A surface that mixes carboxylates with tyrosines and isoleucines poses a chemical problem: a binder must cover the nonpolar side chains while compensating the charged ones for the water they lose. The site considered here is such a surface, formed by strands and loops of a WG repeat-containing protein from Erysipelotrichia. The binder is an antibody Fv, with its heavy and light chains each numbered sequentially. All structures and effects on binding are computed, and none is measured.

Target sequence: MQIVECFGKNVFVGKQMVGYIDREGIFINRKKFADITPEGVISRDNIEVGYVDEDGYIIVRDIEVGYIDTDNNFVFYPGNDF

Starting design: VH: EVQLVESGGGLIQPGGSLRLSCAASGLTISKKVMSWVRQAPGKGLEWVSVIIGEDQSYYADSVKGRFTISRDNSKNTLYLQMNSLRAEDTAVYYCARLRPPRASWGQGTLVTVSS VL: DIQMTQSPSSLSASVGDRVTITCQASQDISDYLNWYQQKPGKAPKLLIYDATSLQTGVPSRFSGSGSGTDFTFTISSLQPEDIATYYCQQEYYYPATFGQGTRLEIK

Folding the sequences together gives this model.
Amino acid sequence: MQIVECFGKNVFVGKQMVGYIDREGIFINRKKFADITPEGVISRDNIEVGYVDEDGYIIVRDIEVGYIDTDNNFVFYPGNDF
Amino acid sequence: EVQLVESGGGLIQPGGSLRLSCAASGLTISKKVMSWVRQAPGKGLEWVSVIIGEDQSYYADSVKGRFTISRDNSKNTLYLQMNSLRAEDTAVYYCARLRPPRASWGQGTLVTVSS
Amino acid sequence: DIQMTQSPSSLSASVGDRVTITCQASQDISDYLNWYQQKPGKAPKLLIYDATSLQTGVPSRFSGSGSGTDFTFTISSLQPEDIATYYCQQEYYYPATFGQGTRLEIK
Repeated sequence: MQIVECFGKNVFVGKQMVGYIDREGIFINRKKFADITPEGVISRDNIEVGYVDEDGYIIVRDIEVGYIDTDNNFVFYPGNDF
Repeated sequence: EVQLVESGGGLIQPGGSLRLSCAASGLTISKKVMSWVRQAPGKGLEWVSVIIGEDQSYYADSVKGRFTISRDNSKNTLYLQMNSLRAEDTAVYYCARLRPPRASWGQGTLVTVSS
Repeated sequence: DIQMTQSPSSLSASVGDRVTITCQASQDISDYLNWYQQKPGKAPKLLIYDATSLQTGVPSRFSGSGSGTDFTFTISSLQPEDIATYYCQQEYYYPATFGQGTRLEIK
């Protein structure tokens, strides 16, 4: 399908850098938020909770919560409890 | 590349009902944040409604209980069901994605509520 | 609901002038404020998002600043094609309210 090249990239809420992504997961405020696969599947405790869709949006628990920017960083909208 | 095309506007008497449609292309609207915004003739922009996820929706107080936002994912189409219409609902209604940086607006459809 | 108060409501300026429009939110909205341009008979067009970020394809004479409750939109050198109504809009809370608009004319 698609490959999400996000390892080594950052996590933002709006313009504020709040975390990073590596092979061990997506980290927000120094705490692991989730795992992510190269295909963009997002999981917590081995259960799929979200994904990066074909349009480059981040869907968590069936809600659009953000997007992948042009540098492949994850950008989350404000007001989400992640 | 995202295109939003509204339809279903027209002239209706007070108390009547209309359903507006917004056909989307260049974006799959399932689970996406989608909004309706209206503009009365000669007036400013007024946020009307948003749908989030499958069934979460929010409404401006002026339309709450009378308007219902919904979508049909198989047709990639957003709807606004408008009931108990009043003269003050007269406006151009825009279908919109308001979330930056990829905000997109349709060209609008006119609803006129007049006896 | 968050009230968004724009100033001024209307403005007349000459080509080449620096134009400033302000927007005040009734509560802290961080930097989640957008600026739109709307020309007569057209849908609004996003110019600035997240207070300061210039939308792709928007001329560099447009800029935004501020955070929290007080925001400013600036046209550094007014051009004839900038005749429009300008709106601020917050996206921190629902409903995602708009300011009342500022009508800008050349003269």

At the outset, the first heavy-chain loop lies against target Y51, Y57, I59 and several acidic residues. The third reaches target Y67 and Y77, while the light chain meets target K15 and P78.

## Step 1: heavy 56 and 102, light 31

With heavy Q56F/R102E and light D31L, predicted binding is greatly weakened relative to the starting design, which remains the running best. Heavy Q56 and light D31 only graze target I63 and K15, respectively, whereas heavy R102 hydrogen-bonds to the backbone of target D55. The variant cannot be placed reliably. A glutamate near this acidic patch may be repelled, although none of the mutations is tested alone.

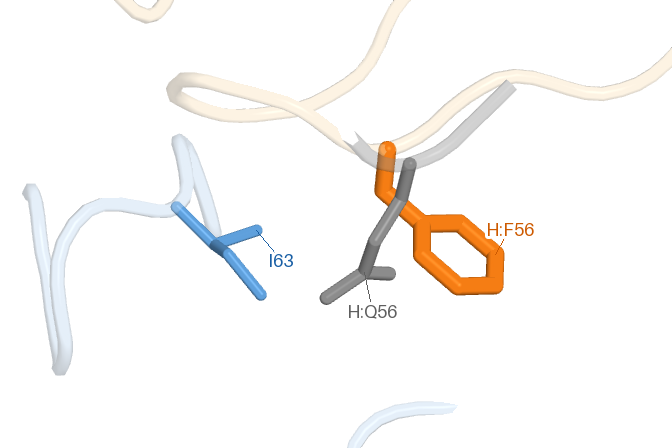
Heavy Q56F near target I63, overlaid on the earlier pose, with the old side chain gray, the new one orange and target residues blue. In every panel, a dashed line is a polar contact in that particular model; the text counts only contacts that most of the models share.

## Step 2: light 92

For light Y92W, the predicted outcome is essentially no change in affinity. The tyrosine has no persistent contact with the target, while the larger indole rests against target P78. This added contact brings no evident benefit, and the tyrosine stays.

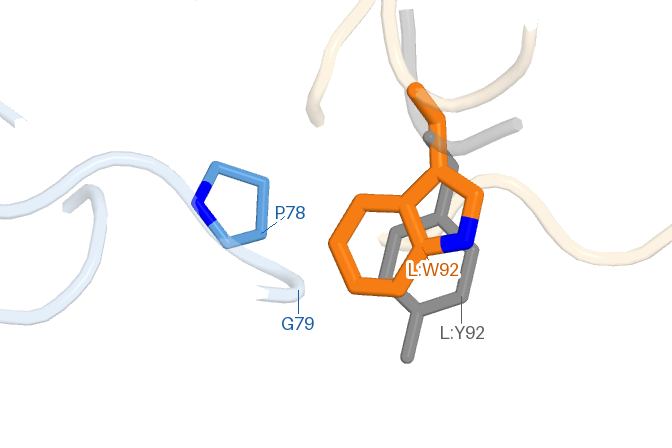
Light Y92W beside target P78 and G79.

## Step 3: heavy 32

Heavy K32R, compared with the running best, produces looser modelled binding and is dropped. The lysine forms salt bridges with target D53 and D55 and lies against target Y57, I59 and E64. Arginine preserves the charge but yields no dependable pose, suggesting that its broad guanidinium group fits poorly where a compact ammonium group serves two carboxylates.

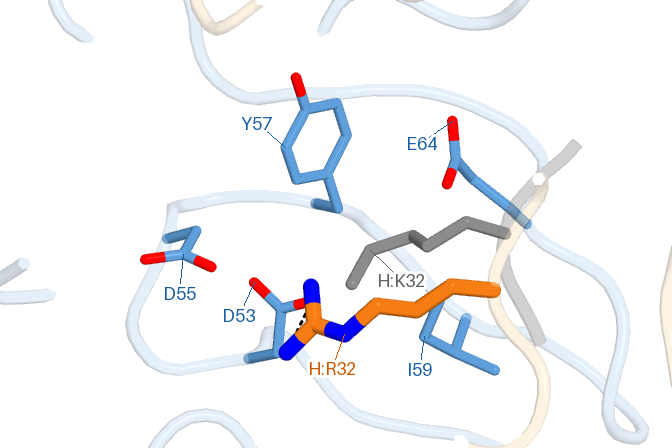
Heavy K32R among target D53, D55, Y57, I59 and E64.

## Step 4: heavy 33

With heavy V33I, predicted binding improves, giving a new running best. Both residues lie against target E64 and hydrogen-bond to it through their backbone, but isoleucine also reaches target Y77. One extra carbon probably fills space beside the ring while preserving the β-branched shape.

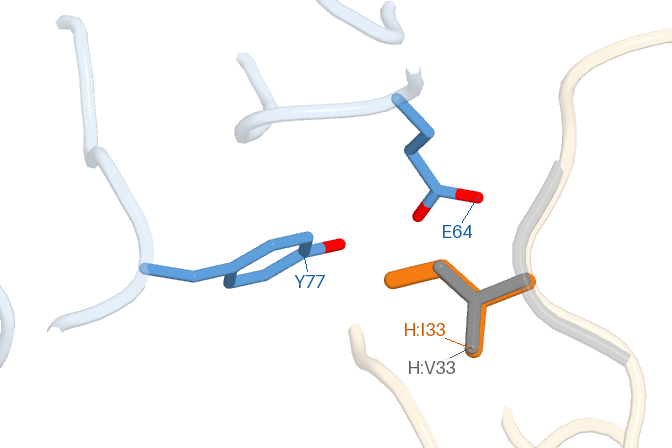
Heavy V33I with target E64 and Y77.

## Step 5: heavy 101, light 31 and 32

For heavy P101N and light D31R/Y32K, the prediction is a large loss of affinity, and all are discarded. Heavy P101 rests on target Y67, while light Y32 touches target G14 and P78 and hydrogen-bonds to the backbone of target V13. No trustworthy pose emerges for the variant. Removing proline may loosen the loop, and two new cations near target K15 may be repelled, but these effects cannot be separated.

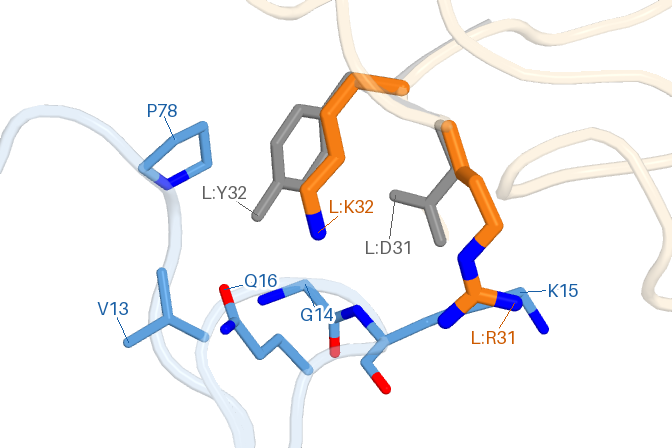
Light D31R/Y32K overlaid on the earlier pose, near target V13, G14, K15, Q16 and P78.

## Step 6: heavy 33 and 99, light 31

Heavy I33N/R99L with light D31W produces looser computed binding than the running best, which stands. Heavy N33 keeps the backbone hydrogen bond to target E64 but no longer packs against it or target Y77. Heavy L99 touches target Y77 as arginine did, and light W31 gains contact with target K15 and Q16. Lost packing at heavy 33 or lost charge at heavy 99 may outweigh that gain.

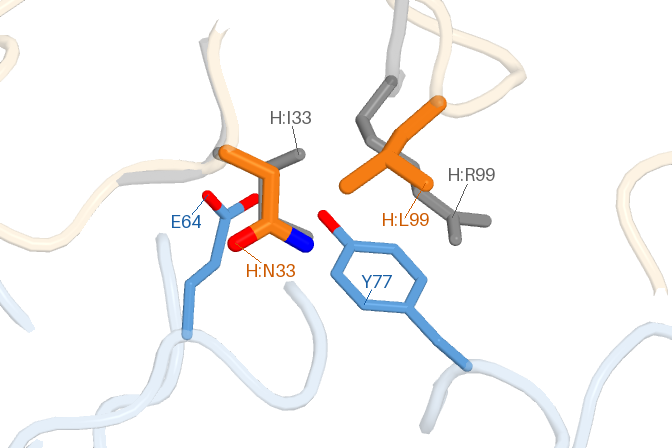
Heavy I33N/R99L with target E64 and Y77.

## Step 7: heavy 26, 56 and 99

With heavy G26A/Q56M/R99I, predicted binding is weakened, and the set is not retained. Heavy 26 and 56 still only brush target D55 and I63, respectively, and heavy 99 still meets target Y77. The contacts do not explain the result, though this step, like the previous one, removes a positive charge facing an acidic target.

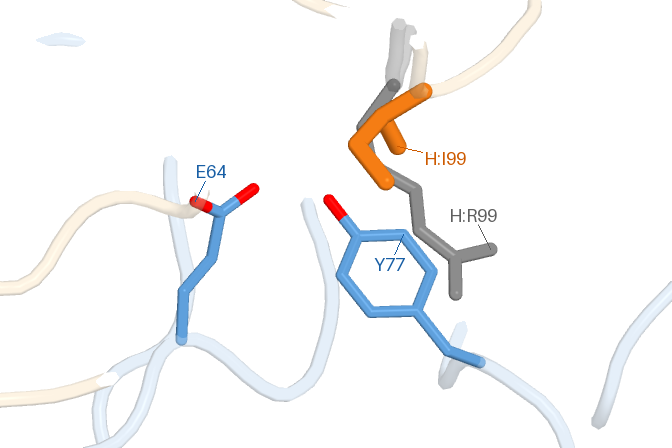
Heavy R99I near target E64 and Y77.

## Step 8: heavy 28 and 31, light 95

For heavy T28S/K31N and light P95E, the predicted outcome is a gain of affinity, and all three enter the running best. Heavy S28 makes a backbone hydrogen bond to target D55, which threonine only skims in the preceding model. Heavy N31 gives up lysine's salt bridge with target D62, but hydrogen-bonds to target Y51, adds packing against target I59 and keeps the main-chain bond with target E64. A short amide may suit this spot better than a flexible cation. Light 95 stays clear of the target, and no single mutation can be credited.

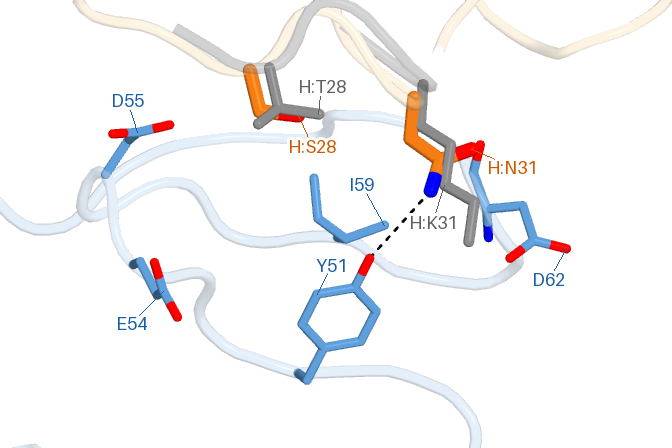
Heavy T28S/K31N with target Y51, E54, D55, I59 and D62.

## Step 9: heavy 31 and 33, light 53

Heavy N31K/I33F with light S53K produces much looser modelled binding than the running best and is set aside. Heavy K31 recovers the salt bridge with target D62 but loses the hydrogen bond to target Y51. Heavy F33 lacks isoleucine's contact with target Y77, and heavy K32 leaves target I59, so the bulky ring may displace the loop. Light K53 brings a like charge near target K15, although light D31 gains a salt bridge to that residue.

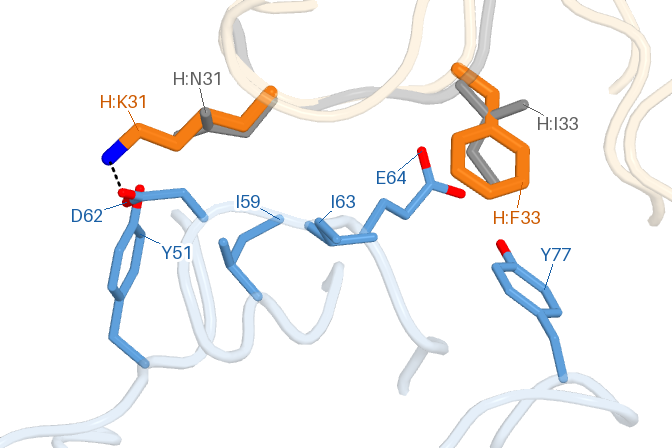
Heavy N31K/I33F with target Y51, I59, D62, E64 and Y77.

## Step 10: heavy 99 and 102, light 32

With heavy R99K/R102V and light Y32S, predicted binding improves, and the set is carried forward. Heavy K99 preserves both the charge and the contact with target Y77. Heavy V102 abandons arginine's hydrogen bonds to the backbone of target D55 and I68 and its packing against target Y57, while light S32 loses most of tyrosine's contact with target G14 and P78.

Elsewhere, heavy P100 meets target Y77 and light Y92 reaches target G79. However, heavy I33 leaves target Y77, heavy K32 leaves target I59 and E64, and heavy E54 approaches the like-charged target D62. Smaller side chains may let the loops settle differently, but the contacts alone do not account for the gain.

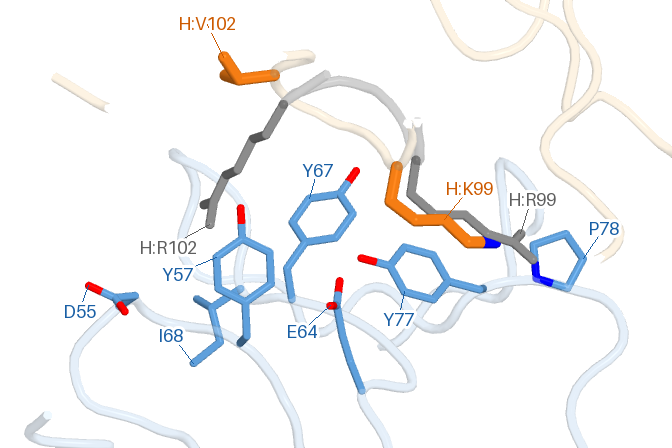
Heavy R99K/R102V with target D55, Y57, Y67, I68 and Y77.

## Step 11: heavy 100

For heavy P100L, the prediction is a large loss of affinity, so proline stays. Leucine trades packing against target Y77 for packing against target Y67 and a backbone hydrogen bond to target Y77, and several light-chain hydrogen bonds shift. Proline probably matters both for holding the loop's shape and for presenting its ring to the tyrosine.

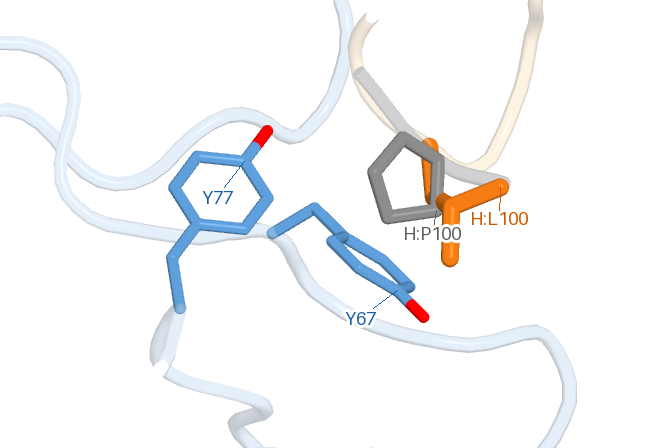
Heavy P100L with target Y67 and Y77.

## Step 12: heavy 31

Heavy N31W, compared with the running best, produces much looser computed binding and is rejected. Tryptophan still touches target I59 and D62, but the hydrogen bond to target Y51 and the main-chain bond with target E64 both disappear. The indole appears too large to let the loop approach closely enough for them.

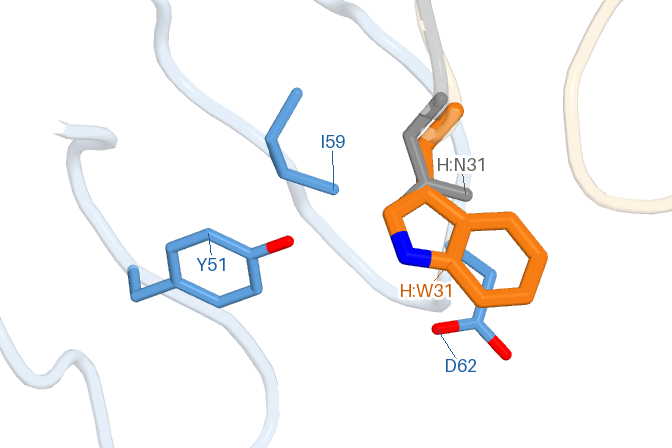
Heavy N31W with target Y51, I59 and D62.

## Step 13: heavy 33 and 53, light 92

With heavy I33P/G53N and light Y92W, predicted binding is greatly weakened, and the running best holds. Proline has no amide hydrogen, so heavy 33 loses its backbone bond to target E64. Heavy N31 also loses its bond with that residue and its contact with target I59. Heavy N53 gains a hydrogen bond to the backbone of target D62, while light W92 covers target P78 and G79 as tyrosine does. Since light Y92W alone was neutral earlier, the heavy-chain mutations are the likelier cause.

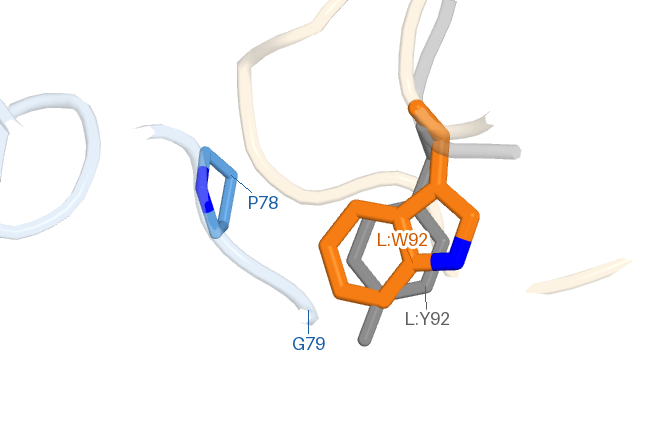
Light Y92W against target P78 and G79.

## Step 14: heavy 97

For heavy R97G, the predicted outcome is a large loss of affinity, and arginine is kept. It forms a salt bridge with target E64 and lies against target Y57, and glycine does neither. Heavy L27 and P100 also lose contact with target Y57 and Y77, respectively, suggesting that the arginine supports the surrounding interface as well.

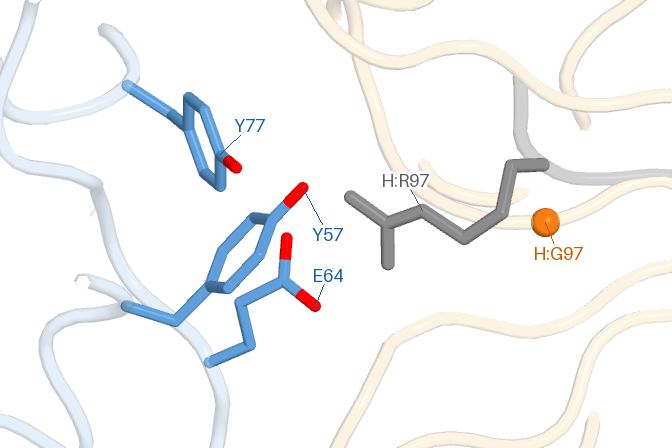
Heavy R97G near target Y57, E64 and Y77.

## Step 15: heavy 103

Heavy A103L produces tighter modelled binding than the running best and is adopted. Neither residue makes lasting contact with the target. Heavy N31 exchanges its main-chain bond with target E64 for a hydrogen bond to the backbone of target D62. The benefit is presumably indirect, perhaps through packing at the base of the third heavy-chain loop.

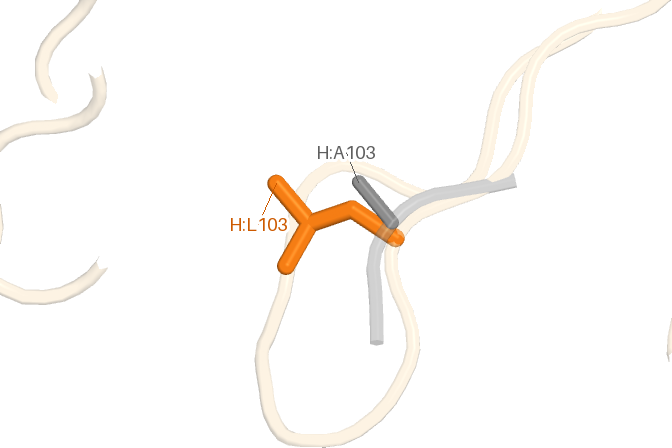
Heavy A103L, with no target residue close enough to be drawn.

## What the site asks of a binder

The best design overall carries heavy T28S/K31N/V33I/R99K/R102V/A103L and light Y32S/P95E. It is predicted to bind far better than the starting design, with a confidently modelled interface.

Final design: VH: EVQLVESGGGLIQPGGSLRLSCAASGLSISNKIMSWVRQAPGKGLEWVSVIIGEDQSYYADSVKGRFTISRDNSKNTLYLQMNSLRAEDTAVYYCARLKPPVLSWGQGTLVTVSS VL: DIQMTQSPSSLSASVGDRVTITCQASQDISDSLNWYQQKPGKAPKLLIYDATSLQTGVPSRFSGSGSGTDFTFTISSLQPEDIATYYCQQEYYYEATFGQGTRLEIK

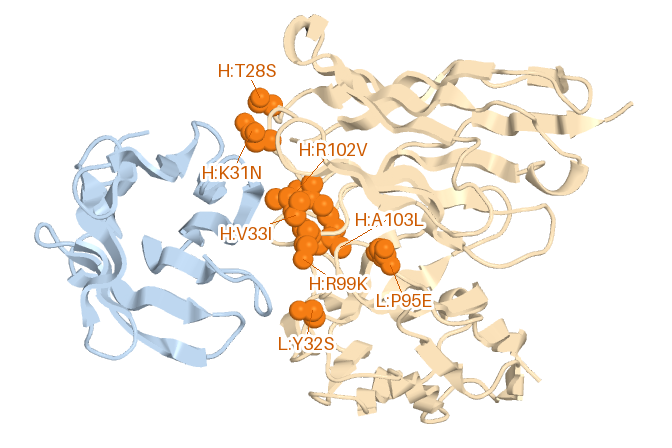
The final complex, with the target pale blue, the binder pale orange and side chains that differ from the start as orange spheres.

The predictions favor an interface carried mainly by the heavy chain, with lysine at heavy 32 pairing with target D53 and D55, and arginine at heavy 97 pairing with target E64. Heavy 31 is best served by a small hydrogen-bonding residue facing target Y51 and D62, and heavy 33 by a medium-sized branched aliphatic residue whose backbone can bond to target E64. Proline is preferred at heavy 100, against target Y67 and Y77. Evidence from combined mutations also leans toward proline at heavy 101 and a cation at heavy 99. Leucine at heavy 103 helps without touching the target, and the light chain supplies peripheral contacts at target K15, P78 and G79.

The models disfavor enlarging heavy 32, placing tryptophan at heavy 31, removing the side chain of heavy 97 and replacing the proline at heavy 100 with leucine. More tentatively, they warn against aromatic, polar or proline residues at heavy 33, an acid at heavy 102 and new cations near target K15.